# Tuning a minibinder against a HicB family protein

A leucine on one of the target's helices meets a helix of the starting binder, whose first strand pairs with a target strand alongside. The target is a HicB family protein from the Patescibacteria group, possibly a single domain of it, and the binder has 90 residues.

Target: MKQQFTAVYKKSGKCYLGWVEELSGVNTQGRTLDETRKNLEEALGLVLEVNRVISRKDAGVRALREPLSILIPA

Starting binder: EERVTSIELASPRLAPRDKEAAKAVLDAIEEAVRSLLSSNKDAVASVERSPIRVERDEGVEEYSAFITVRVQAEPDEALRFLRELKEELQ

Modelled complex:
């Protein structure tokens, strides 16, 4: 199941700002909406991957890891 | 000044197995960031690391720490920084 996040885009002067409502630390901008969307998608993916790498270095072989899925009402 | 991407990596709470492991993880992350900054002068990043906390409960020592990395750079450079950081830490 794909993780679902909510992207927000806002025009600011000659640029577009983009961020993810569910994560406070993923922000980007671009000259067009399409550029901003592409940048935000890649930034979100990389942030998630880096955090996973960091977590796995720390927890080692002593931690239980399991998928967690939740249902979010539409 | 303009077209700055702000990306913040806030690690989950780290629970290393001992004090040396805690220091090693924090040092590795900080060193990777510093190394990437020296090779990418268009990026600005900061690293904030917590002290390694030790709590003793019934003779068992529990360790915790966290680290935050913030990157501000043009989108292409910020994404490159993140890709390289991932590779360095793997």
């Amino acid at each position: 199941m794909k993780q679902q996040f909510t992207a927000v885009y806002k025009k600011s002067g000659k640029c577009y700002l983009g961020w993810v409502e569910e994560l406070s630390g993923v922000n980007t901008q671009g000259r067009t909406l399409d550029e901003t969307r592409k940048n935000l998608e890649e930034a979100l993916g990389l942030v998630l991957e880096v955090n996973r790498v960091i977590s796995r270095k720390d927890a080692g072989v002593r931690a239980l890891r399991e998928p967690l899925s939740i249902l979010i009402p539409a | 000044e303009e077209r700055v991407t702000s990306i913040e990596l806030a690690s989950p709470r780290l629970a290393p197995r001992d004090k040396e492991a805690a220091k090693a993880v924090l040092d590795a992350i900080e060193e990777a960031v510093r190394s990437l900054l020296s090779s990418n002068k268009d990026a600005v990043a900061s690293v904030e690391r917590s002290p390694i906390r030790v709590e003793r409960d019934e003779g068992v020592e529990e360790y915790s720490a966290f680290i935050t990395v913030r990157v501000q750079a043009e989108p292409d450079e910020a994404l490159r920084f993140l890709r390289e950081l991932k590779e360095e830490l793997q």

All structures and outcomes here are computed, and none has been measured. Each variant is built on and compared with the reference, the best design so far. Mutations are always in the binder.

## 1. Arg17Ser

Arg17 sits in a loop and has no steady contact with the target. With serine, predicted affinity is essentially unchanged, and the starting design remains the reference. Ser17 makes no lasting contact either, though neighboring Pro16 now rests against the target's Asp58.

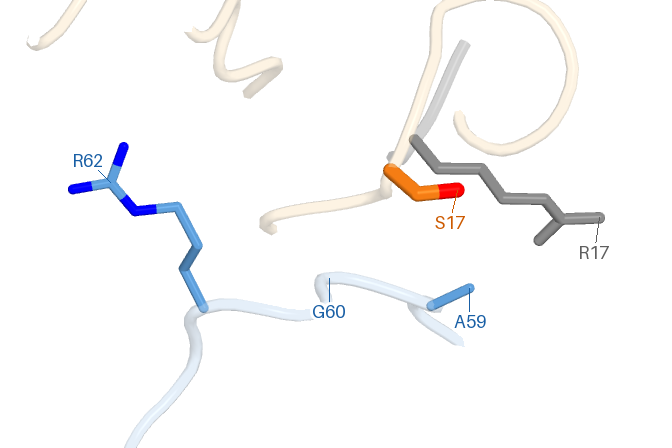
Arg17Ser near target Ala59, Gly60 and Arg62, with the old side chain gray, the new one orange and target residues blue. Throughout, dashed lines are the polar contacts of just the one model drawn; the text counts only contacts that most of the models share.

## 2. Leu82Tyr

Leu82, on the binder's second helix, lies against that target leucine, Leu46. Computed binding drops sharply, and tyrosine is set aside. The variant has no reliable docked structure; a rigid ring with a polar tip probably suits this nonpolar contact poorly.

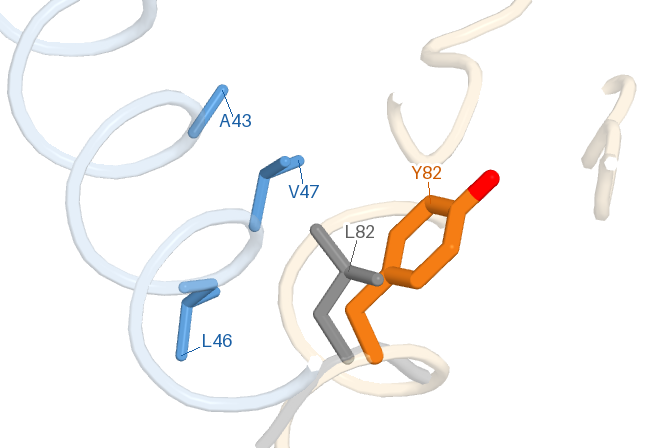
Leu82Tyr beside target Ala43, Leu46 and Val47.

## 3. Leu82Ile and Arg83Tyr

Both original residues touch the target's Leu46, and Arg83 also forms a salt bridge with its Glu42. The modelled interaction gets much weaker, so neither mutation is kept. No convincing complex emerges. Tyrosine cannot replace the charge pairing and isoleucine branches closer to the backbone, so either could be responsible.

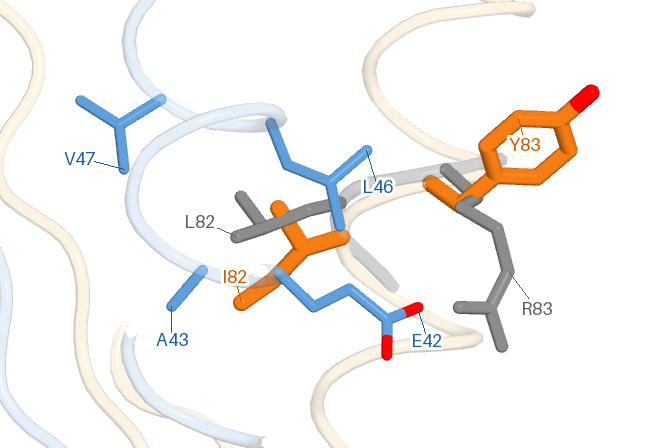
Leu82Ile and Arg83Tyr with target Glu42, Ala43, Leu46 and Val47.

## 4. Arg3Pro and Ile7Val

Arg3, in the opening loop, lies near the target's like-charged Arg31, while Ile7 on the first strand only grazes target Gly25, Asn27, Ala43 and Val47. Predicted affinity rises, and this becomes the reference.

Pro3 packs against target Gln29, Gly30 and Arg31, and Val7 settles on Val47. The binder's Val4 gains a backbone hydrogen bond to Gln29, extending the strand pairing, and its Pro75 reaches Asn39. Relief of charge repulsion is a plausible cause, though the valine may contribute too.

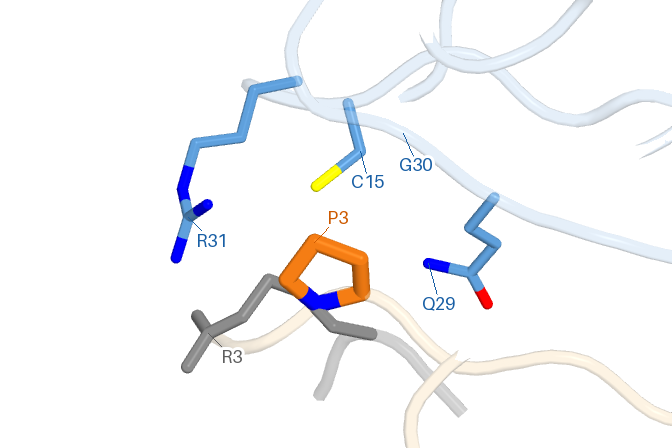
Arg3Pro beside target Cys15, Gln29, Gly30 and Arg31.

## 5. Val4Leu and Leu9Tyr

Val4 pairs with and leans on target Gln29; Leu9, further along the strand, touches target Val47 and Val50. Computed binding goes down steeply, and both mutations are discarded. The binder's placement becomes uncertain. Tyrosine may crowd the valines, but its effect cannot be separated from that of Leu4.

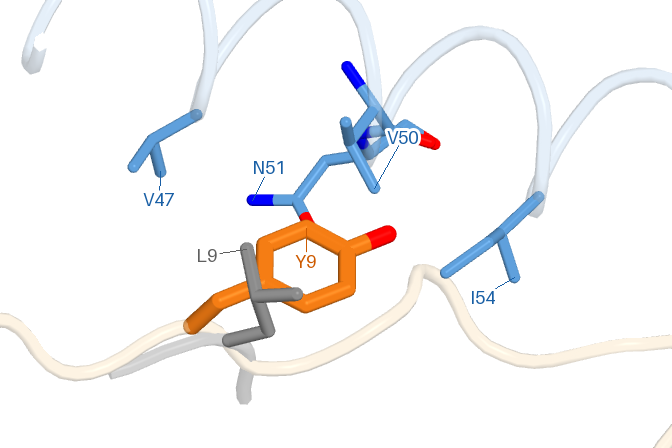
Leu9Tyr, overlaid on the reference pose, with target Val47, Val50, Asn51 and Ile54.

## 6. Leu79Tyr

Leu79, on the second helix, covers target Glu42, Ala43 and Leu46. The modelled interaction weakens, and leucine stays. Tyr79 keeps those contacts and even hydrogen-bonds to target Asn39, so the contacts alone do not explain the loss. Leucine's size and nonpolar character may simply fit better.

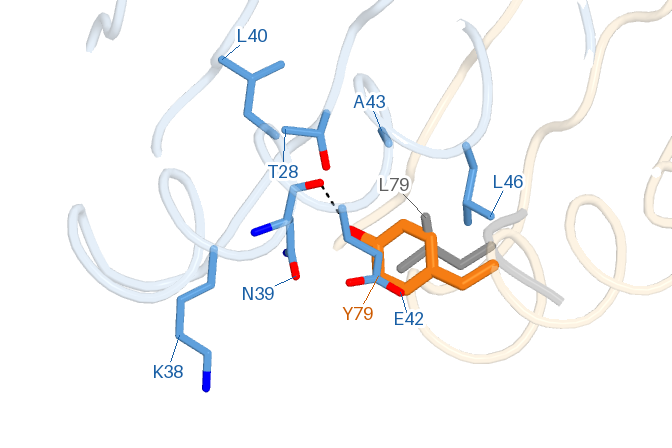
Leu79Tyr among target Asn39, Glu42, Ala43 and Leu46.

## 7. Glu8Asn

Glu8 rests on target Gly25 and pairs with it backbone to backbone. Predicted affinity falls a long way, leaving the reference as it is. No dependable binding mode is found. Asparagine could in principle make the same backbone bond, but its lower preference for strands may unsettle the pairing.

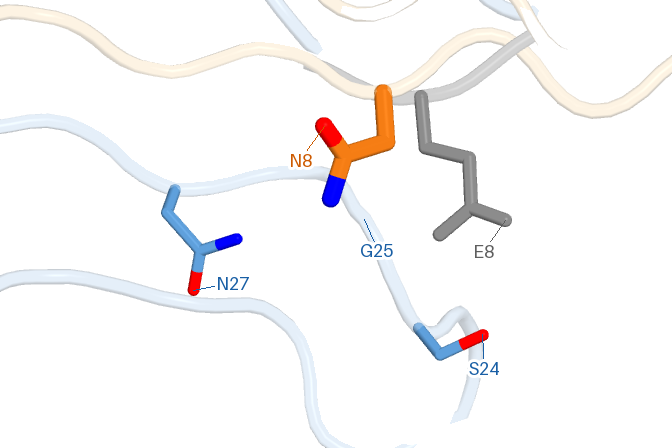
Glu8Asn next to target Ser24, Gly25 and Asn27.

## 8. Val4Ile and Leu82Val

Val4 lies along target Gln29, and in this reference Leu82 touches both Leu46 and Val47. The pair brings a large drop in computed binding and is rejected. The complex is too uncertain to read contacts from. Valine is shorter and less suited to a helix than leucine, though Ile4 could share the blame.

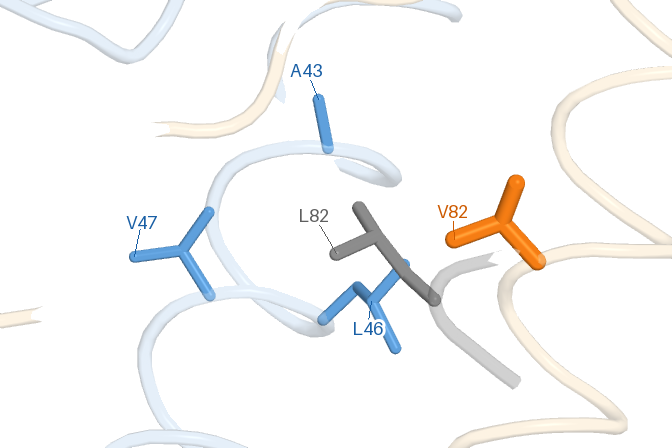
Leu82Val facing target Ala43, Leu46 and Val47.

## 9. Pro16Ala

Pro16, in the binder's second strand, only brushes target Asp58. The modelled interaction gets stronger, and Ala16 joins the reference. Alanine packs against Asp58, although binder Val4 and Pro75 lose their packing on Gln29 and Asn39. Removing the proline ring probably frees the strand to follow the target's loop.

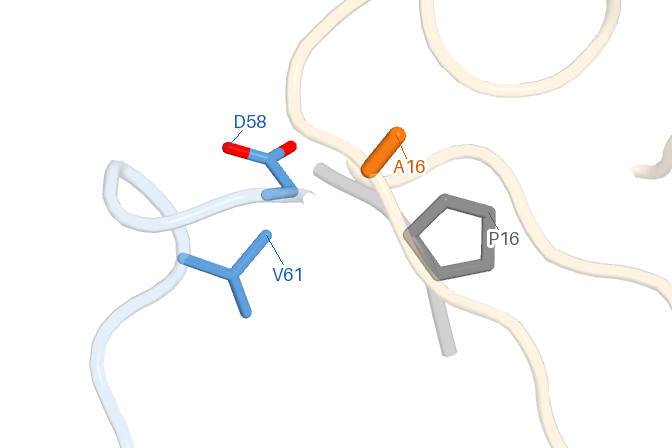
Pro16Ala near target Asp58 and Val61.

## 10. Thr5Gln and Leu79Ala

Thr5, on the first strand, touches and hydrogen-bonds to target Thr28; Leu79 spans Glu42, Ala43 and Leu46. Computed binding goes down, and neither change is retained. Gln5 preserves the Thr28 contacts, whereas Ala79 hardly reaches the target helix. That lost packing is a likely cause, but a salt bridge from binder Glu2 to target Arg31 also disappears.

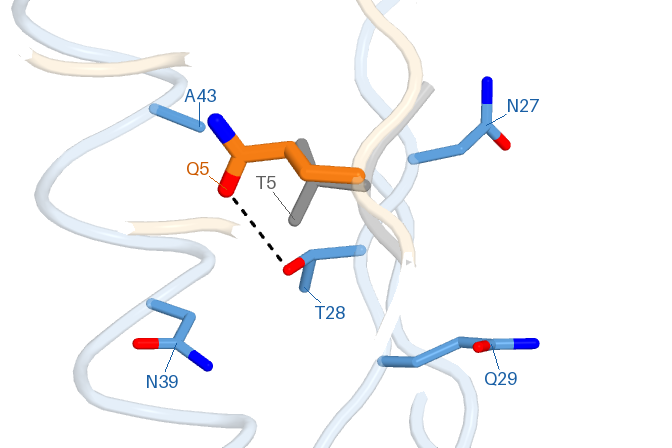
Thr5Gln with target Asn27, Thr28, Gln29, Asn39 and Ala43.

## 11. Leu9Phe

Leu9 sits against target Val47 and Val50. With phenylalanine, predicted affinity falls, so the reference stands. The ring touches the same valines, but binder Val7 loses Val47 and Leu85 loses Val50. The extra bulk seems to push its neighbors off the target helix.

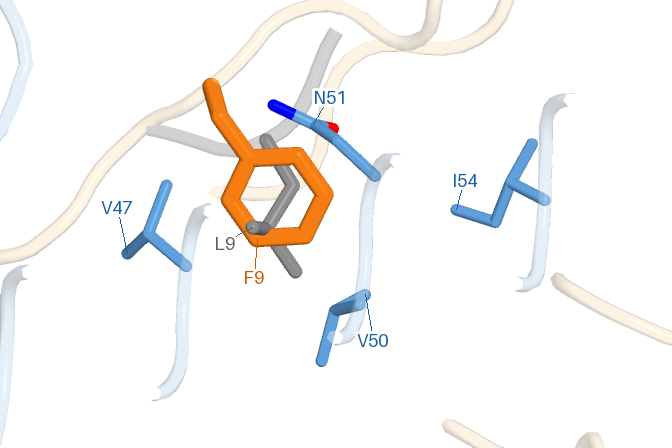
Leu9Phe against target Val47, Val50, Asn51 and Ile54.

## 12. Val25Ile and Glu84Asp

Val25, on the first helix, touches target Lys57, while Glu84 on the second has no regular partner on the target. Computed binding goes up, and both mutations carry forward.

Ile25 still meets Lys57, and Asp84 remains out of contact. The gains lie elsewhere: binder Ala15 and Arg17 form backbone hydrogen bonds with target Ala59, and Ala15 touches Val61. Better pairing with this loop may account for the rise, but how either mutation produces it is unclear.

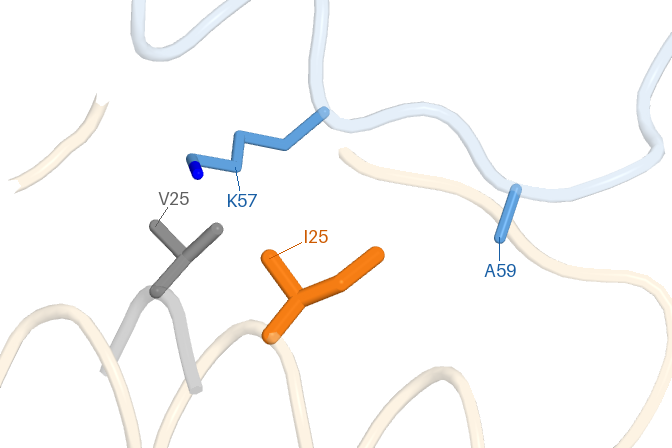
Val25Ile beside target Lys57 and Ala59.

## 13. Leu82Trp and Gln90Thr

Leu82 contacts target Leu46, and the terminal Gln90 lies on target Val53. The modelled interaction is far weaker, and the pair is dropped. The binder finds no well-defined position. Tryptophan may be too large here, in keeping with the tyrosine result, although Thr90 is not tested alone.

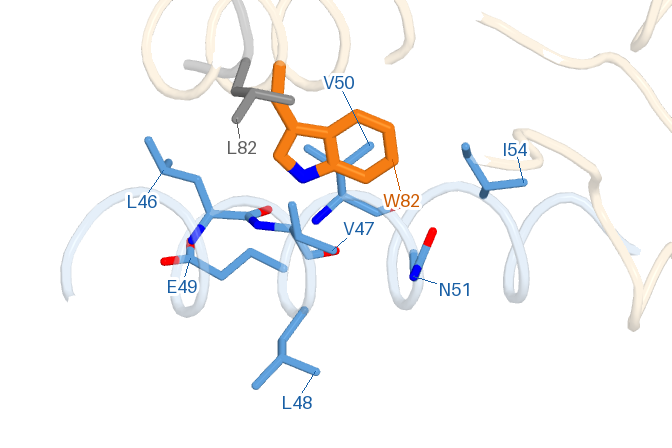
Leu82Trp, overlaid on the reference pose, with target Leu46, Val47, Glu49 and Val50.

## 14. Pro3Arg and Ala16Pro

These mutations restore two starting residues. Pro3 packs against target Cys15, Gln29, Gly30 and Arg31, while Ala16 now just skims Ala59 and Val61. Predicted affinity falls sharply, so the reference keeps Pro3 and Ala16.

Arg3 again faces the positive Arg31, and Pro16 scarcely meets Asp58. Binder Glu2 loses its salt bridge, Val4 a hydrogen bond to Gln29, and Val7 its hold on Val47. Charge repulsion and a constrained second strand probably both contribute.

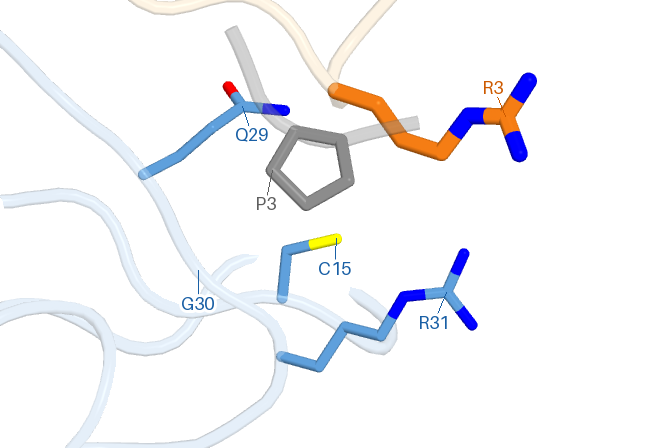
Pro3Arg by target Cys15, Gln29, Gly30 and Arg31.

## 15. Ala16Val and Arg83Met

Ala16 lightly touches the target loop, and Arg83 here leans on target Leu46. Computed binding declines greatly, and neither mutation is adopted. There is no trustworthy complex to inspect. Valine might crowd the loop, or removing the positive charge near target Glu42 might be costly.

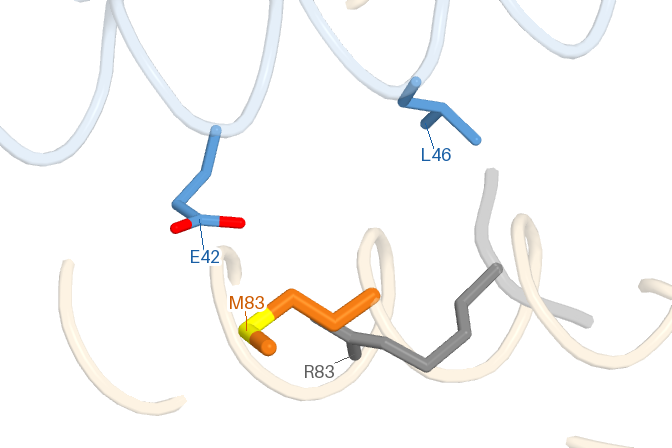
Arg83Met with target Glu42 and Leu46.

## 16. Thr5Met and Ser11Val

Thr5 hydrogen-bonds to and rests on target Thr28, and Ser11, on the same strand, touches target Ile54. The modelled interaction strengthens, making this the reference.

Met5 gives up the hydrogen bond but reaches beyond Thr28 to Asn39 and Ala43 on the target helix. Val11 contacts both Ile54 and Ser55. Broader nonpolar packing probably outweighs the lost bond, though the credit cannot be divided.

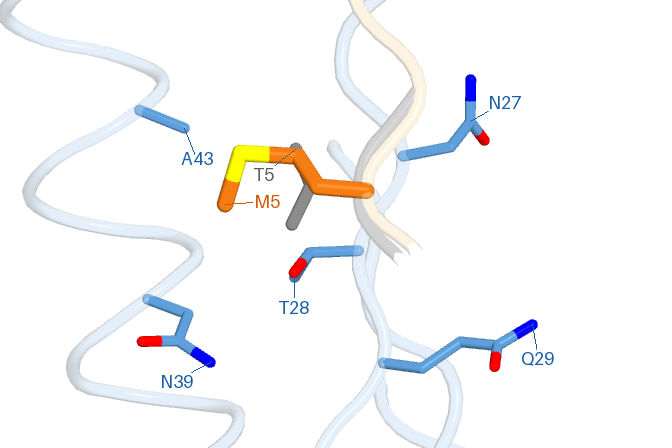
Thr5Met among target Asn27, Thr28, Gln29, Asn39 and Ala43.

## 17. Val4Gln and Leu9Val

Val4 holds target Gln29 through backbone hydrogen bonds, and Leu9 packs against Val47 and Val50. Predicted affinity rises, and both mutations enter the reference.

Gln4 keeps those bonds, while Val9 keeps both valines and adds target Asn51. Binder Ala10 gains a backbone hydrogen bond to Asn51 and Leu14 meets Ser55 and Lys57, though Arg17 loses its bond to Ala59. A smaller residue 9 may let the strand approach more closely, consistent with the aromatic results, but Gln4 could also help.

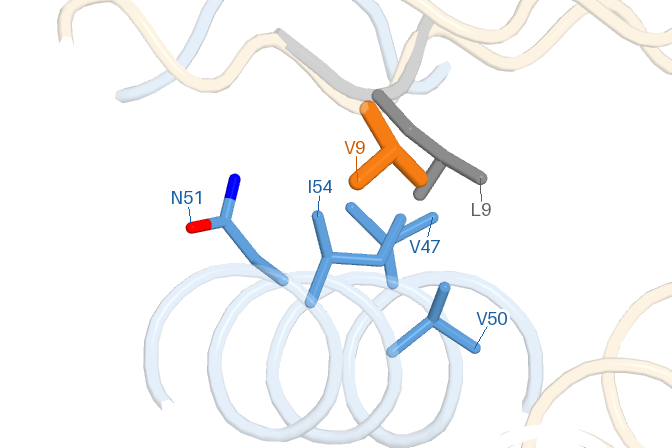
Leu9Val facing target Val47, Val50, Asn51 and Ile54.

## 18. Leu79Asn

Leu79 still covers target Glu42, Ala43 and Leu46. Asparagine sends computed binding far down and is not kept. No credible docking remains, probably because a short polar amide is a poor cover for this largely nonpolar patch.

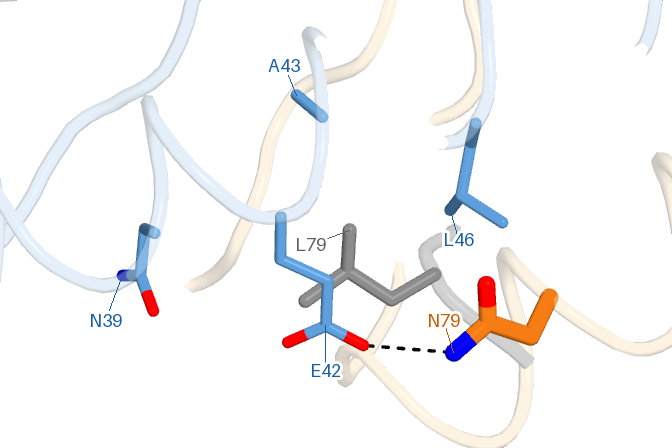
Leu79Asn beside target Asn39, Glu42, Ala43 and Leu46.

## What this target wants from a binder

The best design is variant 17, with a confidently modelled interface and predicted affinity far above the start. It carries Arg3Pro, Val4Gln, Thr5Met, Ile7Val, Leu9Val, Ser11Val, Pro16Ala, Val25Ile and Glu84Asp.

Final binder: EEPQMSVEVAVPRLAARDKEAAKAILDAIEEAVRSLLSSNKDAVASVERSPIRVERDEGVEEYSAFITVRVQAEPDEALRFLRDLKEELQ

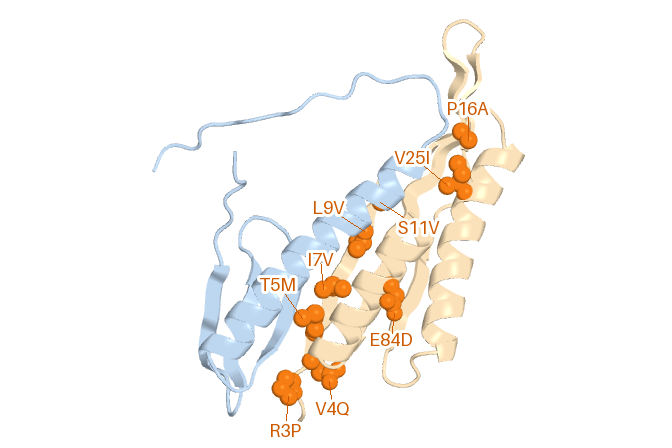
The final complex, with the target pale blue, the binder pale orange and side chains that differ from the start as orange spheres.

The predictions favor a first strand that pairs through binder residues 4, 6 and 8 with target Gln29, Asn27 and Gly25. Between and beyond these they favor nonpolar side chains: a long methionine at 5 and compact valines at 7, 9 and 11, facing the target helix. Near target Arg31, the preferred combination is an acidic Glu2 and an uncharged Pro3. Alanine at 16 suits the second strand, which follows the target loop from Asp58 to Gly60.

On the binder's second helix, the models favor leucines at 79 and 82 over target Leu46. Every replacement lowers computed binding, although several come with a second mutation. Beside them, Arg83 and Lys86 supply positive charges for target Glu42 and Glu49, while Leu85 and Leu89 cover Val50 and Ile54.

The predictions argue against aromatic rings at 9, 79 and 82, asparagine at 8 or 79, proline at 16 and, less directly, a positive charge at 3.